# Reading an Antibody Interface on an OsmC-like Protein

The target is an OsmC-like protein from Actinomycetes, possibly one domain of it.

Target sequence: MLIGSETVDGVFTPGELLKIALAACSGMSSDQPLARRLGEDYQVRIDVSGPADREQERYPVLDEKMVIDLSALTPEERARVLTVVERAVDQVCTVGRTLKAGAEVNFAVDARSHEDR

Starting binder, an antibody Fv with a heavy chain (VH) and a light chain (VL): VH: DVQLQESGPSLVKPSQTLSLTCSVTGDSVTSQLRSWIRKFPGNRLEYMGYVGKNGGTYYNPSLKSRISITRDTSKNQYYLDLNSVTTEDTATYYCANSKFDYWGQGTLVTVSA VL: DIVLTQSPATLSVTPGNSVSLSCRASQSVGSWLHWYQQKSHESPRLLIKFANILESGIPSRFSGSGSGTDFTLSINSVETEDFGMYFCQQIQAYPYTFGGGTKLEIK

The predicted pose of the binder on its target:
């Protein structure tokens, strides 16, 4: 995995990785109920957006859009799938739940000298 | 079940501070980001800013340092203060949720001598 | 700031006919665009979120399409309750911005 400047091809910024992690978590959290109803070969795409607040240097809002073909289902089956997916993402997605609650992050520096090598 | 309601004066004199309250019912004011939007005569809408879940704020650069958005969790309210108003600040002011699925009814504020 | 240009400014239609309203962005906003209806003396009502997702409780005659810079709100078989102002809003970047609106009126 390559991480770098937004101007370097083939790498992701830290903000992009945050959004990818959220999308992946939502997709994995919804996999079982979707696969059960649509088959293991179903196709899904999750788009994530969140403009940075440059003064606070954070993402105050993250929006997710799940794109999925439910045309093979009846209207009643579609409504049930939507309900179950939303519940699964809300209750199971560890990344989403972590972002919603906010985590305590602790930072330390192990500043070594030549004599400690 | 969620409701937002703006309140405050309908007339403010130039150079004074415009102060509005948004009362939130059916939800905690801290459960999501809360926004202020205004609509000028002539149907132009402007996003003014927000107070986020953590209390951090964002203000549209067009308002520079004239705007302040705060909240009071014990009253379940959040507030807009706009300093040094002119007649160009005459607008209908709305409070709204993070998703923009709920808006208050709006309150018209006229800035006039 | 991202400028949203809505056209036409006014659209006259006979109830029962279908219409399309345009919103064009000065730079790409992906799918991150909302559509609102606002009737006289009312607050904006969210119709379509994220370009093409119908908000709960909104009649299915409303639909949205487009991505990037060109977006369309379509109303199939306009009803008398649909007359009013329509606005688009981008949520891709701060500050969020709105289009100038399209007035839908009876012909």

Every structure here is computed, and each verdict on binding is a computational judgement drawn from how a structure prediction model rated the interface, not a measurement; whether any of these designs really binds is unknown. Residues are numbered sequentially along each chain.

## CDR-H3, CDR-L3 and CDR-H2 around Val61 and Arg58

How does pairing S98R in VH with Y96F in VL alter the way the binder recognises the target?

Recognition is predicted to worsen greatly, so the starting design remains the running best. There, VH Ser98 in CDR-H3 lightly brushes target Val61, and VL Tyr96 in CDR-L3 makes light contact with target Pro51 and Val61. With both mutations in place, the model no longer settles on a believable placement for either residue. A plausible reason is that arginine brings a long, charged side chain to a spot beside a greasy valine, but the two mutations arrive together and neither can be blamed alone.

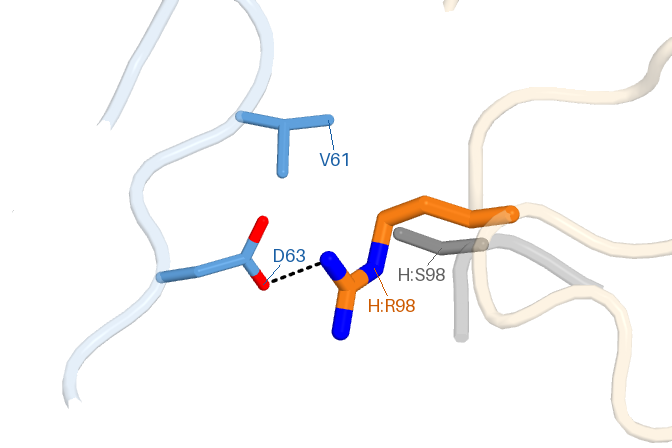
VH S98R in close-up, with the old side chain gray, the new one orange and target residues Val61 and Asp63 blue. In every panel, a dashed line is a polar contact in that particular model; a bond that most other predictions lack is treated as absent in the text.

Is the VH N54K variant a stronger or weaker binder than the running best?

Weaker, by prediction, and the running best is kept. VH Asn54 sits in CDR-H2, where it lightly meets target Gln56 and Arg58. Lysine in its place holds no lasting contact with the target. Lysine and Arg58 are both positively charged, so repulsion probably contributes; asparagine is polar but neutral and avoids that problem.

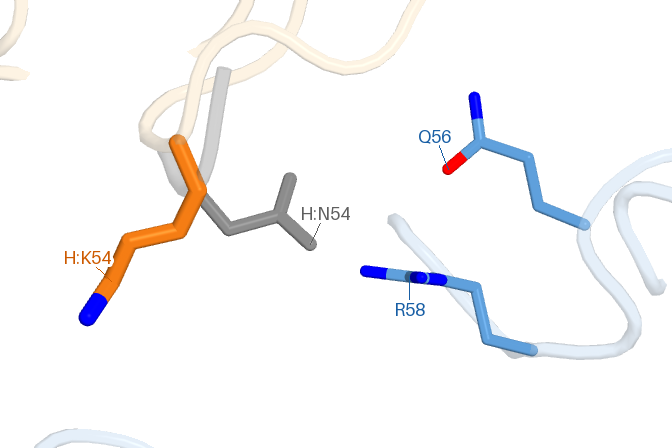
VH N54K in close-up, with target residues Gln56 and Arg58.

## CDR-L2 and CDR-L3 around Lys65 and Ser49

When you have a moment, I would like to know how the VL F50D variant compares with the running best in its affinity for the target.

It is predicted to fall far short, and the running best does not change. VL Phe50, in CDR-L2, lies against target Asp63 and Lys65, and its backbone also hydrogen-bonds to Lys65. With aspartate there, the modelled interface loses its confident arrangement at this position. Aspartate might seem a natural partner for Lys65, but it is small, lacks the aromatic ring and carries the same negative charge as Asp63. Losing the broad ring is the likeliest cost.

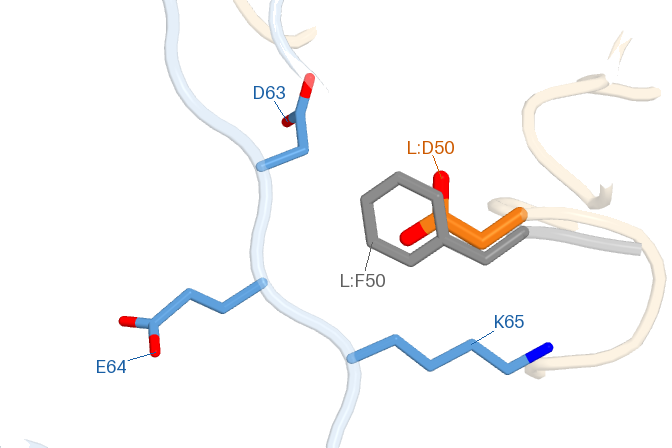
VL F50D in close-up, with target residues Asp63, Glu64 and Lys65.

How is the thermodynamic favourability of binding affected by F50N and Q92Y, both in VL?

It is predicted to go down sharply, and the pair is not carried forward. F50N again removes the ring that rests on Asp63 and Lys65, this time without adding a charge. Q92Y, in CDR-L3, replaces a glutamine that hydrogen-bonds to target Ser49 with a bulkier aromatic residue. Neither new residue is placed with confidence. The loss of Phe50 fits the previous step, but Q92Y may matter as well, and this variant cannot separate them.

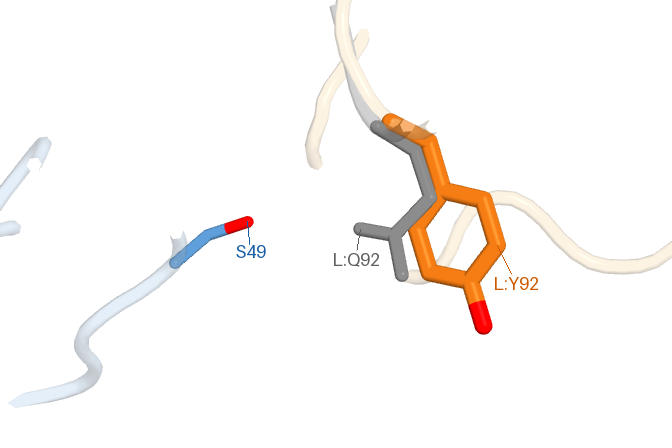
VL Q92Y laid onto the earlier design's pose, with target residue Ser49.

## CDR-H2 around Asp53

How do Y50T and Y58H, both in VH, alter the way the binder recognises the target?

Recognition is predicted to worsen, and the running best stands. In CDR-H2, VH Tyr50 hydrogen-bonds to target Asp53 and lies against Pro60, while VH Tyr58 only grazes Asp53. After the change, Thr50 has no lasting contact, whereas His58 gains both a hydrogen bond to Asp53 and closer packing against it. Asp53 therefore keeps a partner, yet the whole is rated lower. One inference is that little Thr50 cannot replace the tyrosine ring at Pro60, though the paired mutations leave the split uncertain.

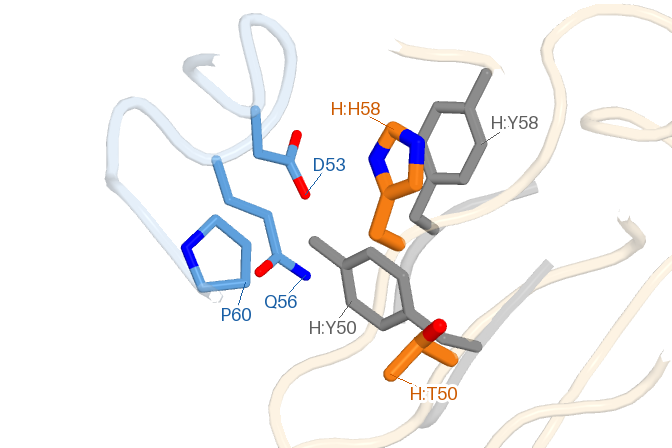
VH Y50T and Y58H in close-up, with target residues Asp53, Gln56 and Pro60.

Is the VH Y58K variant a stronger or weaker binder than the running best?

Neither: it is predicted to be about on par, and the running best is retained. Lysine is positive and Asp53 negative, so a salt bridge might be expected, but Lys58 touches Asp53 no more firmly than Tyr58 does. Elsewhere, VH Asn54 gains a hydrogen bond to target Gln56, while VL Tyr94 loses its packing against Pro60. These opposing shifts may roughly cancel. Opposite charges nearby do not guarantee a modelled contact.

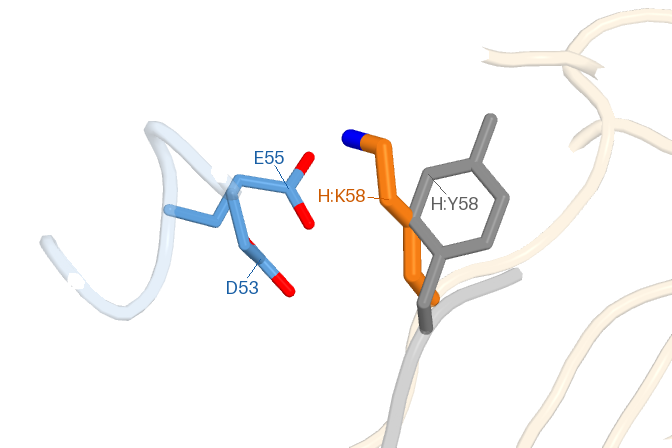
VH Y58K in close-up, with target residues Asp53 and Glu55.

## The light-chain loops around Pro51 and Lys65

When you have a moment, I would like to know how the VL A93L variant compares with the running best in its affinity for the target.

It is predicted to match the running best closely, and so does not replace it. VL Ala93, in CDR-L3, sits at the edge of target Pro51. Leucine is larger and greasier, yet its own contact with Pro51 stays just as slight. Neighbouring VL Tyr96 does move into firmer packing against Pro51, but that gain brings no clear predicted benefit.

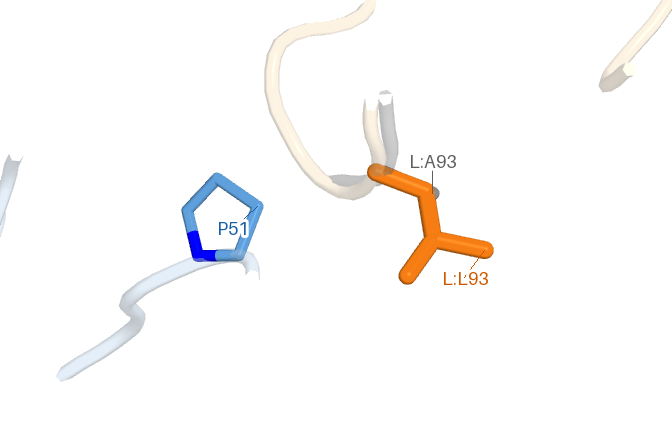
VL A93L in close-up, with target residue Pro51.

How is the thermodynamic favourability of binding affected by three VL mutations together, F50Y, N52K and Y94H?

It is predicted to go down by a large margin, and the running best holds. Phe50 and Asn52 both lie in CDR-L2 and both engage target Lys65, Asn52 through a hydrogen bond. Tyr94, in CDR-L3, covers target Pro51, Ala52 and Pro60. None of the three replacements is confidently placed. N52K sets a positive charge near the positive Lys65, which is a plausible source of trouble. Y94H also gives up a larger aromatic side chain, and F50Y, though it keeps a ring, is not tested by itself. The blame stays shared.

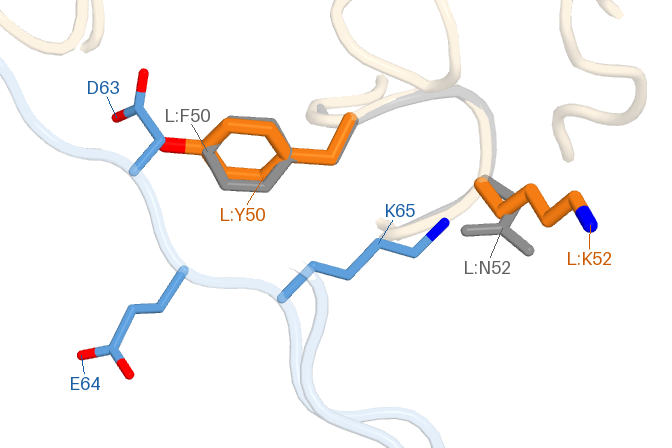
VL F50Y and N52K laid onto the earlier design's pose, with target residues Asp63, Glu64 and Lys65.

How does combining N54R in VH with A93S in VL alter the way the binder recognises the target?

Recognition is predicted to worsen greatly, and the running best carries on. Arg54 takes the place of the asparagine near Gln56 and Arg58, and Ser93 replaces the alanine beside Pro51. The model has no trustworthy position for either one. Like N54K, N54R brings a positive charge towards Arg58, so repulsion is again a reasonable suspicion. A93S is a small change, but its share is not isolated.

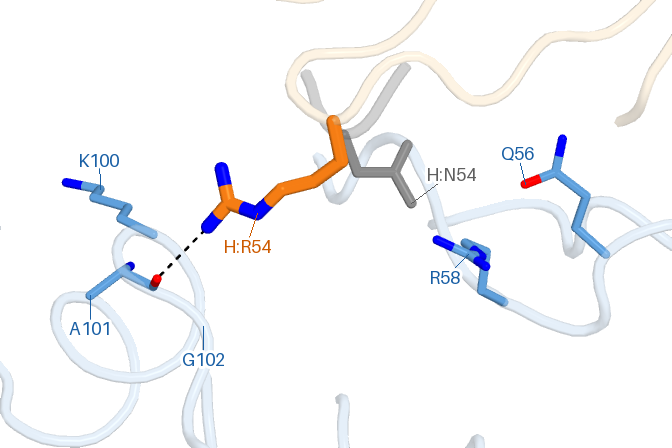
VH N54R in close-up, with target residues Gln56, Arg58, Lys100, Ala101 and Gly102.

Is the VL Y96H variant a stronger or weaker binder than the running best?

Neither, as far as the prediction can tell, and the running best is unchanged. Tyr96 touches Pro51 and Val61 lightly; His96 keeps the slight contact with Pro51 and gives up the one with Val61. Nearby, VL Tyr94 loses its packing against Ala52. Since these contacts are modest, their loss may simply cost little.

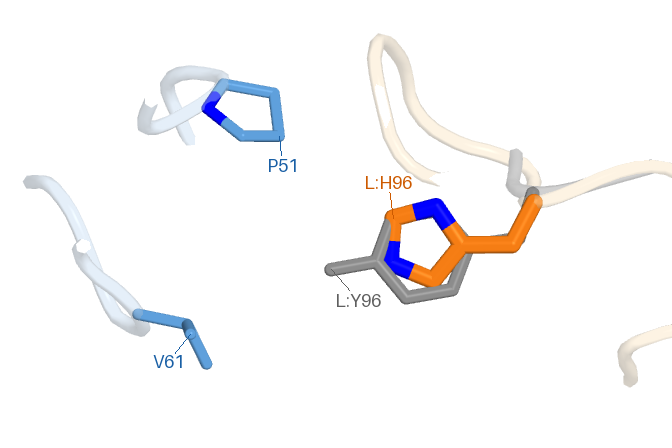
VL Y96H in close-up, with target residues Pro51 and Val61.

When you have a moment, I would like to know how the variant with S31K, Y94R and Y96D, all in VL, compares with the running best in its affinity for the target.

It is predicted to fall far short, leaving the running best in place. VL Ser31, in CDR-L1, rests against target Lys65, and lysine there would set like charges side by side. Y94R and Y96D replace aromatic rings with charged groups next to prolines, where rings are usually better suited. All three lose their confident placement. Each mutation has a plausible drawback, but their separate effects are unknown.

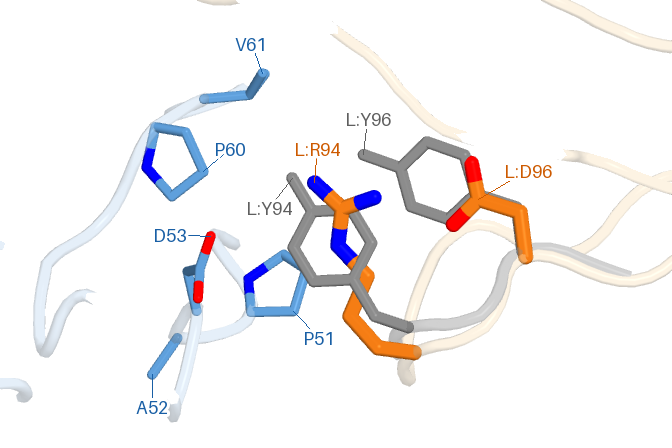
VL Y94R and Y96D laid onto the earlier design's pose, with target residues Pro51, Ala52, Asp53, Pro60 and Val61.

How is the thermodynamic favourability of binding affected by Q92K and Y94F, both in VL?

It is predicted to go up, and this variant becomes the running best. Lys92 gives up the hydrogen bond to Ser49 and keeps only light contact with Ser49 and Pro51. Phe94 preserves the packing on Pro51, Ala52 and Pro60, and Tyr96 now presses against Pro51 too. Phenylalanine keeps the ring and drops the polar hydroxyl, which may suit this proline-rich patch. Because the mutations come together, Q92K cannot be ruled out as a contributor.

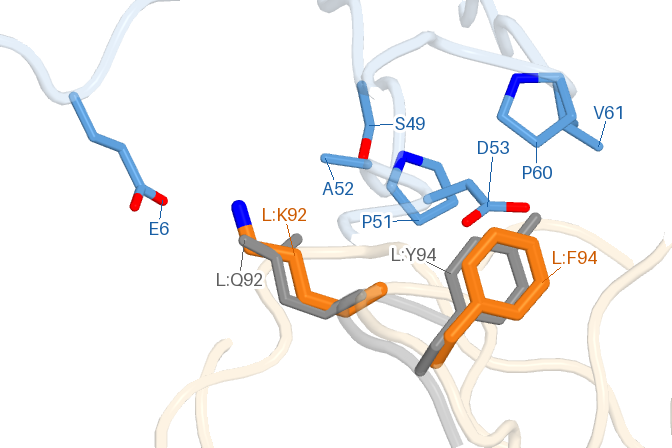
VL Y94F and Q92K in close-up, with target residues Glu6, Ser49, Pro51, Ala52, Asp53, Pro60 and Val61.

## CDR-H2 and its neighbours

How does Y58W in VH alter the way the binder recognises the target?

Recognition is predicted to improve, and the variant is the new running best. Tyr58 only skims Asp53, whereas Trp58 packs against it. The larger aromatic surface probably gives this edge of CDR-H2 a firmer hold. As the only mutation in this step, Y58W accounts for the predicted gain.

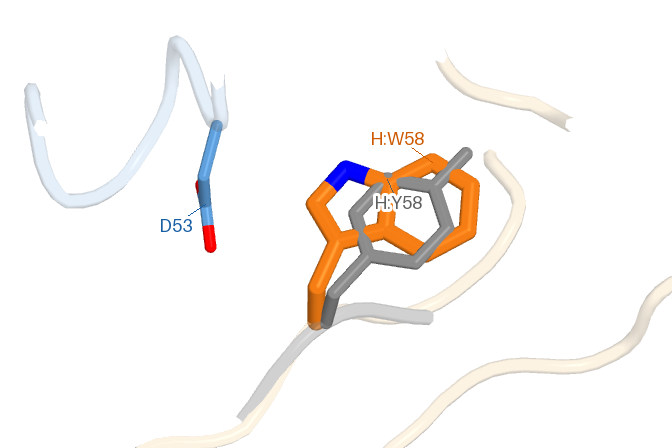
VH Y58W in close-up, with target residue Asp53.

Is the variant with W58Y and D101E in VH and G30D in VL a stronger or weaker binder than the running best?

Weaker, by prediction, so Trp58 stays. W58Y undoes the previous mutation, although the returned tyrosine is modelled packing against Asp53, as the tryptophan does. VH position 101, in CDR-H3, and VL position 30, in CDR-L1, have no lasting target contact before or after. The listed contacts therefore do not explain the drop. Less aromatic surface at position 58 is one possibility, but the other two mutations may contribute.

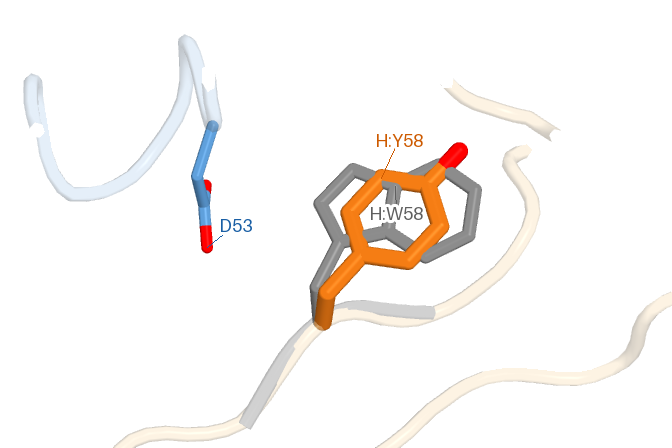
VH W58Y in close-up, with target residue Asp53.

When you have a moment, I would like to know how the variant with L33I and K53E in VH and N52D in VL compares with the running best in its affinity for the target.

It is predicted to outperform the running best and takes its place. In CDR-H1, Leu33 lies against Pro60, while Ile33 packs on Val61 instead. In CDR-H2, Lys53 hydrogen-bonds to the backbone of target Lys100; Glu53 trades this for a salt bridge with Arg58. In CDR-L2, Asn52's hydrogen bond to Lys65 becomes a salt bridge from Asp52. VH Asn54 also gains a hydrogen bond to Gln56. Placing negative side chains opposite the target's positive ones is the likeliest reason for the gain, though the three mutations are not separated.

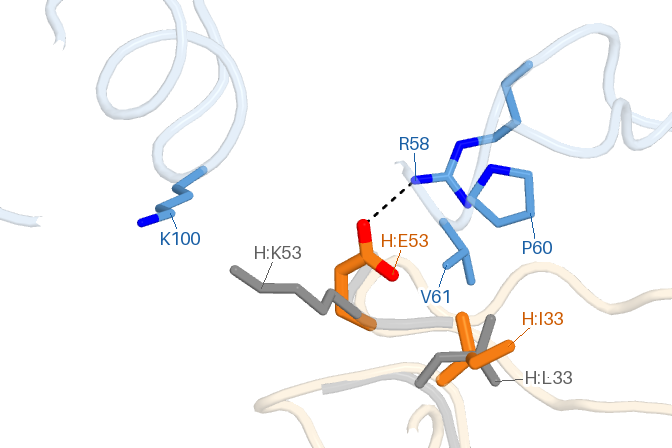
VH L33I and K53E in close-up, with target residues Arg58, Pro60, Val61 and Lys100.

## The whole interface

That variant is the overall best, predicted to bind far more strongly than the starting design. It carries L33I, K53E and Y58W in VH, and N52D, Q92K and Y94F in VL.

Final design: VH: DVQLQESGPSLVKPSQTLSLTCSVTGDSVTSQIRSWIRKFPGNRLEYMGYVGENGGTWYNPSLKSRISITRDTSKNQYYLDLNSVTTEDTATYYCANSKFDYWGQGTLVTVSA VL: DIVLTQSPATLSVTPGNSVSLSCRASQSVGSWLHWYQQKSHESPRLLIKFADILESGIPSRFSGSGSGTDFTLSINSVETEDFGMYFCQQIKAFPYTFGGGTKLEIK

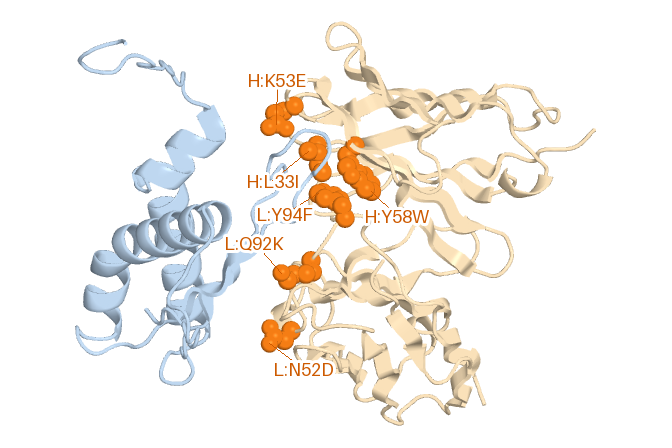
The whole final complex, with the target pale blue, the binder pale orange and the side chains that differ from the start shown as orange spheres.

## What this target wants from a binder

The predictions favor aromatic side chains over the target's prolines and beside its acidic residues. VL Phe50 is the clearest case: F50D alone brings a large predicted loss, and both combinations that alter this position also fare far worse. VL position 94 suits phenylalanine against Pro51, Ala52 and Pro60, while histidine and arginine appear only in failing combinations. VH position 58 favors tryptophan at Asp53, with lysine no better than tyrosine. VH Tyr50, which meets Asp53 and Pro60, looks worth keeping, although its only replacement is tested alongside another mutation.

Charge should complement the target. An acid at VH position 53 can pair with Arg58, and one at VL position 52 can pair with Lys65, though their benefit is seen only in combination. Lysine at VH position 54, close to Arg58, is predicted to hurt, and arginine there fares badly alongside a second mutation; neutral asparagine can instead reach Gln56. Added positive charge near Lys65, at VL positions 31 or 52, also looks unwise, with the same caution about combined mutations.

Some positions are forgiving. VL Ala93 tolerates leucine and VL Tyr96 tolerates histidine with little predicted change, so effort is better spent on the aromatic anchors and the charge pairs.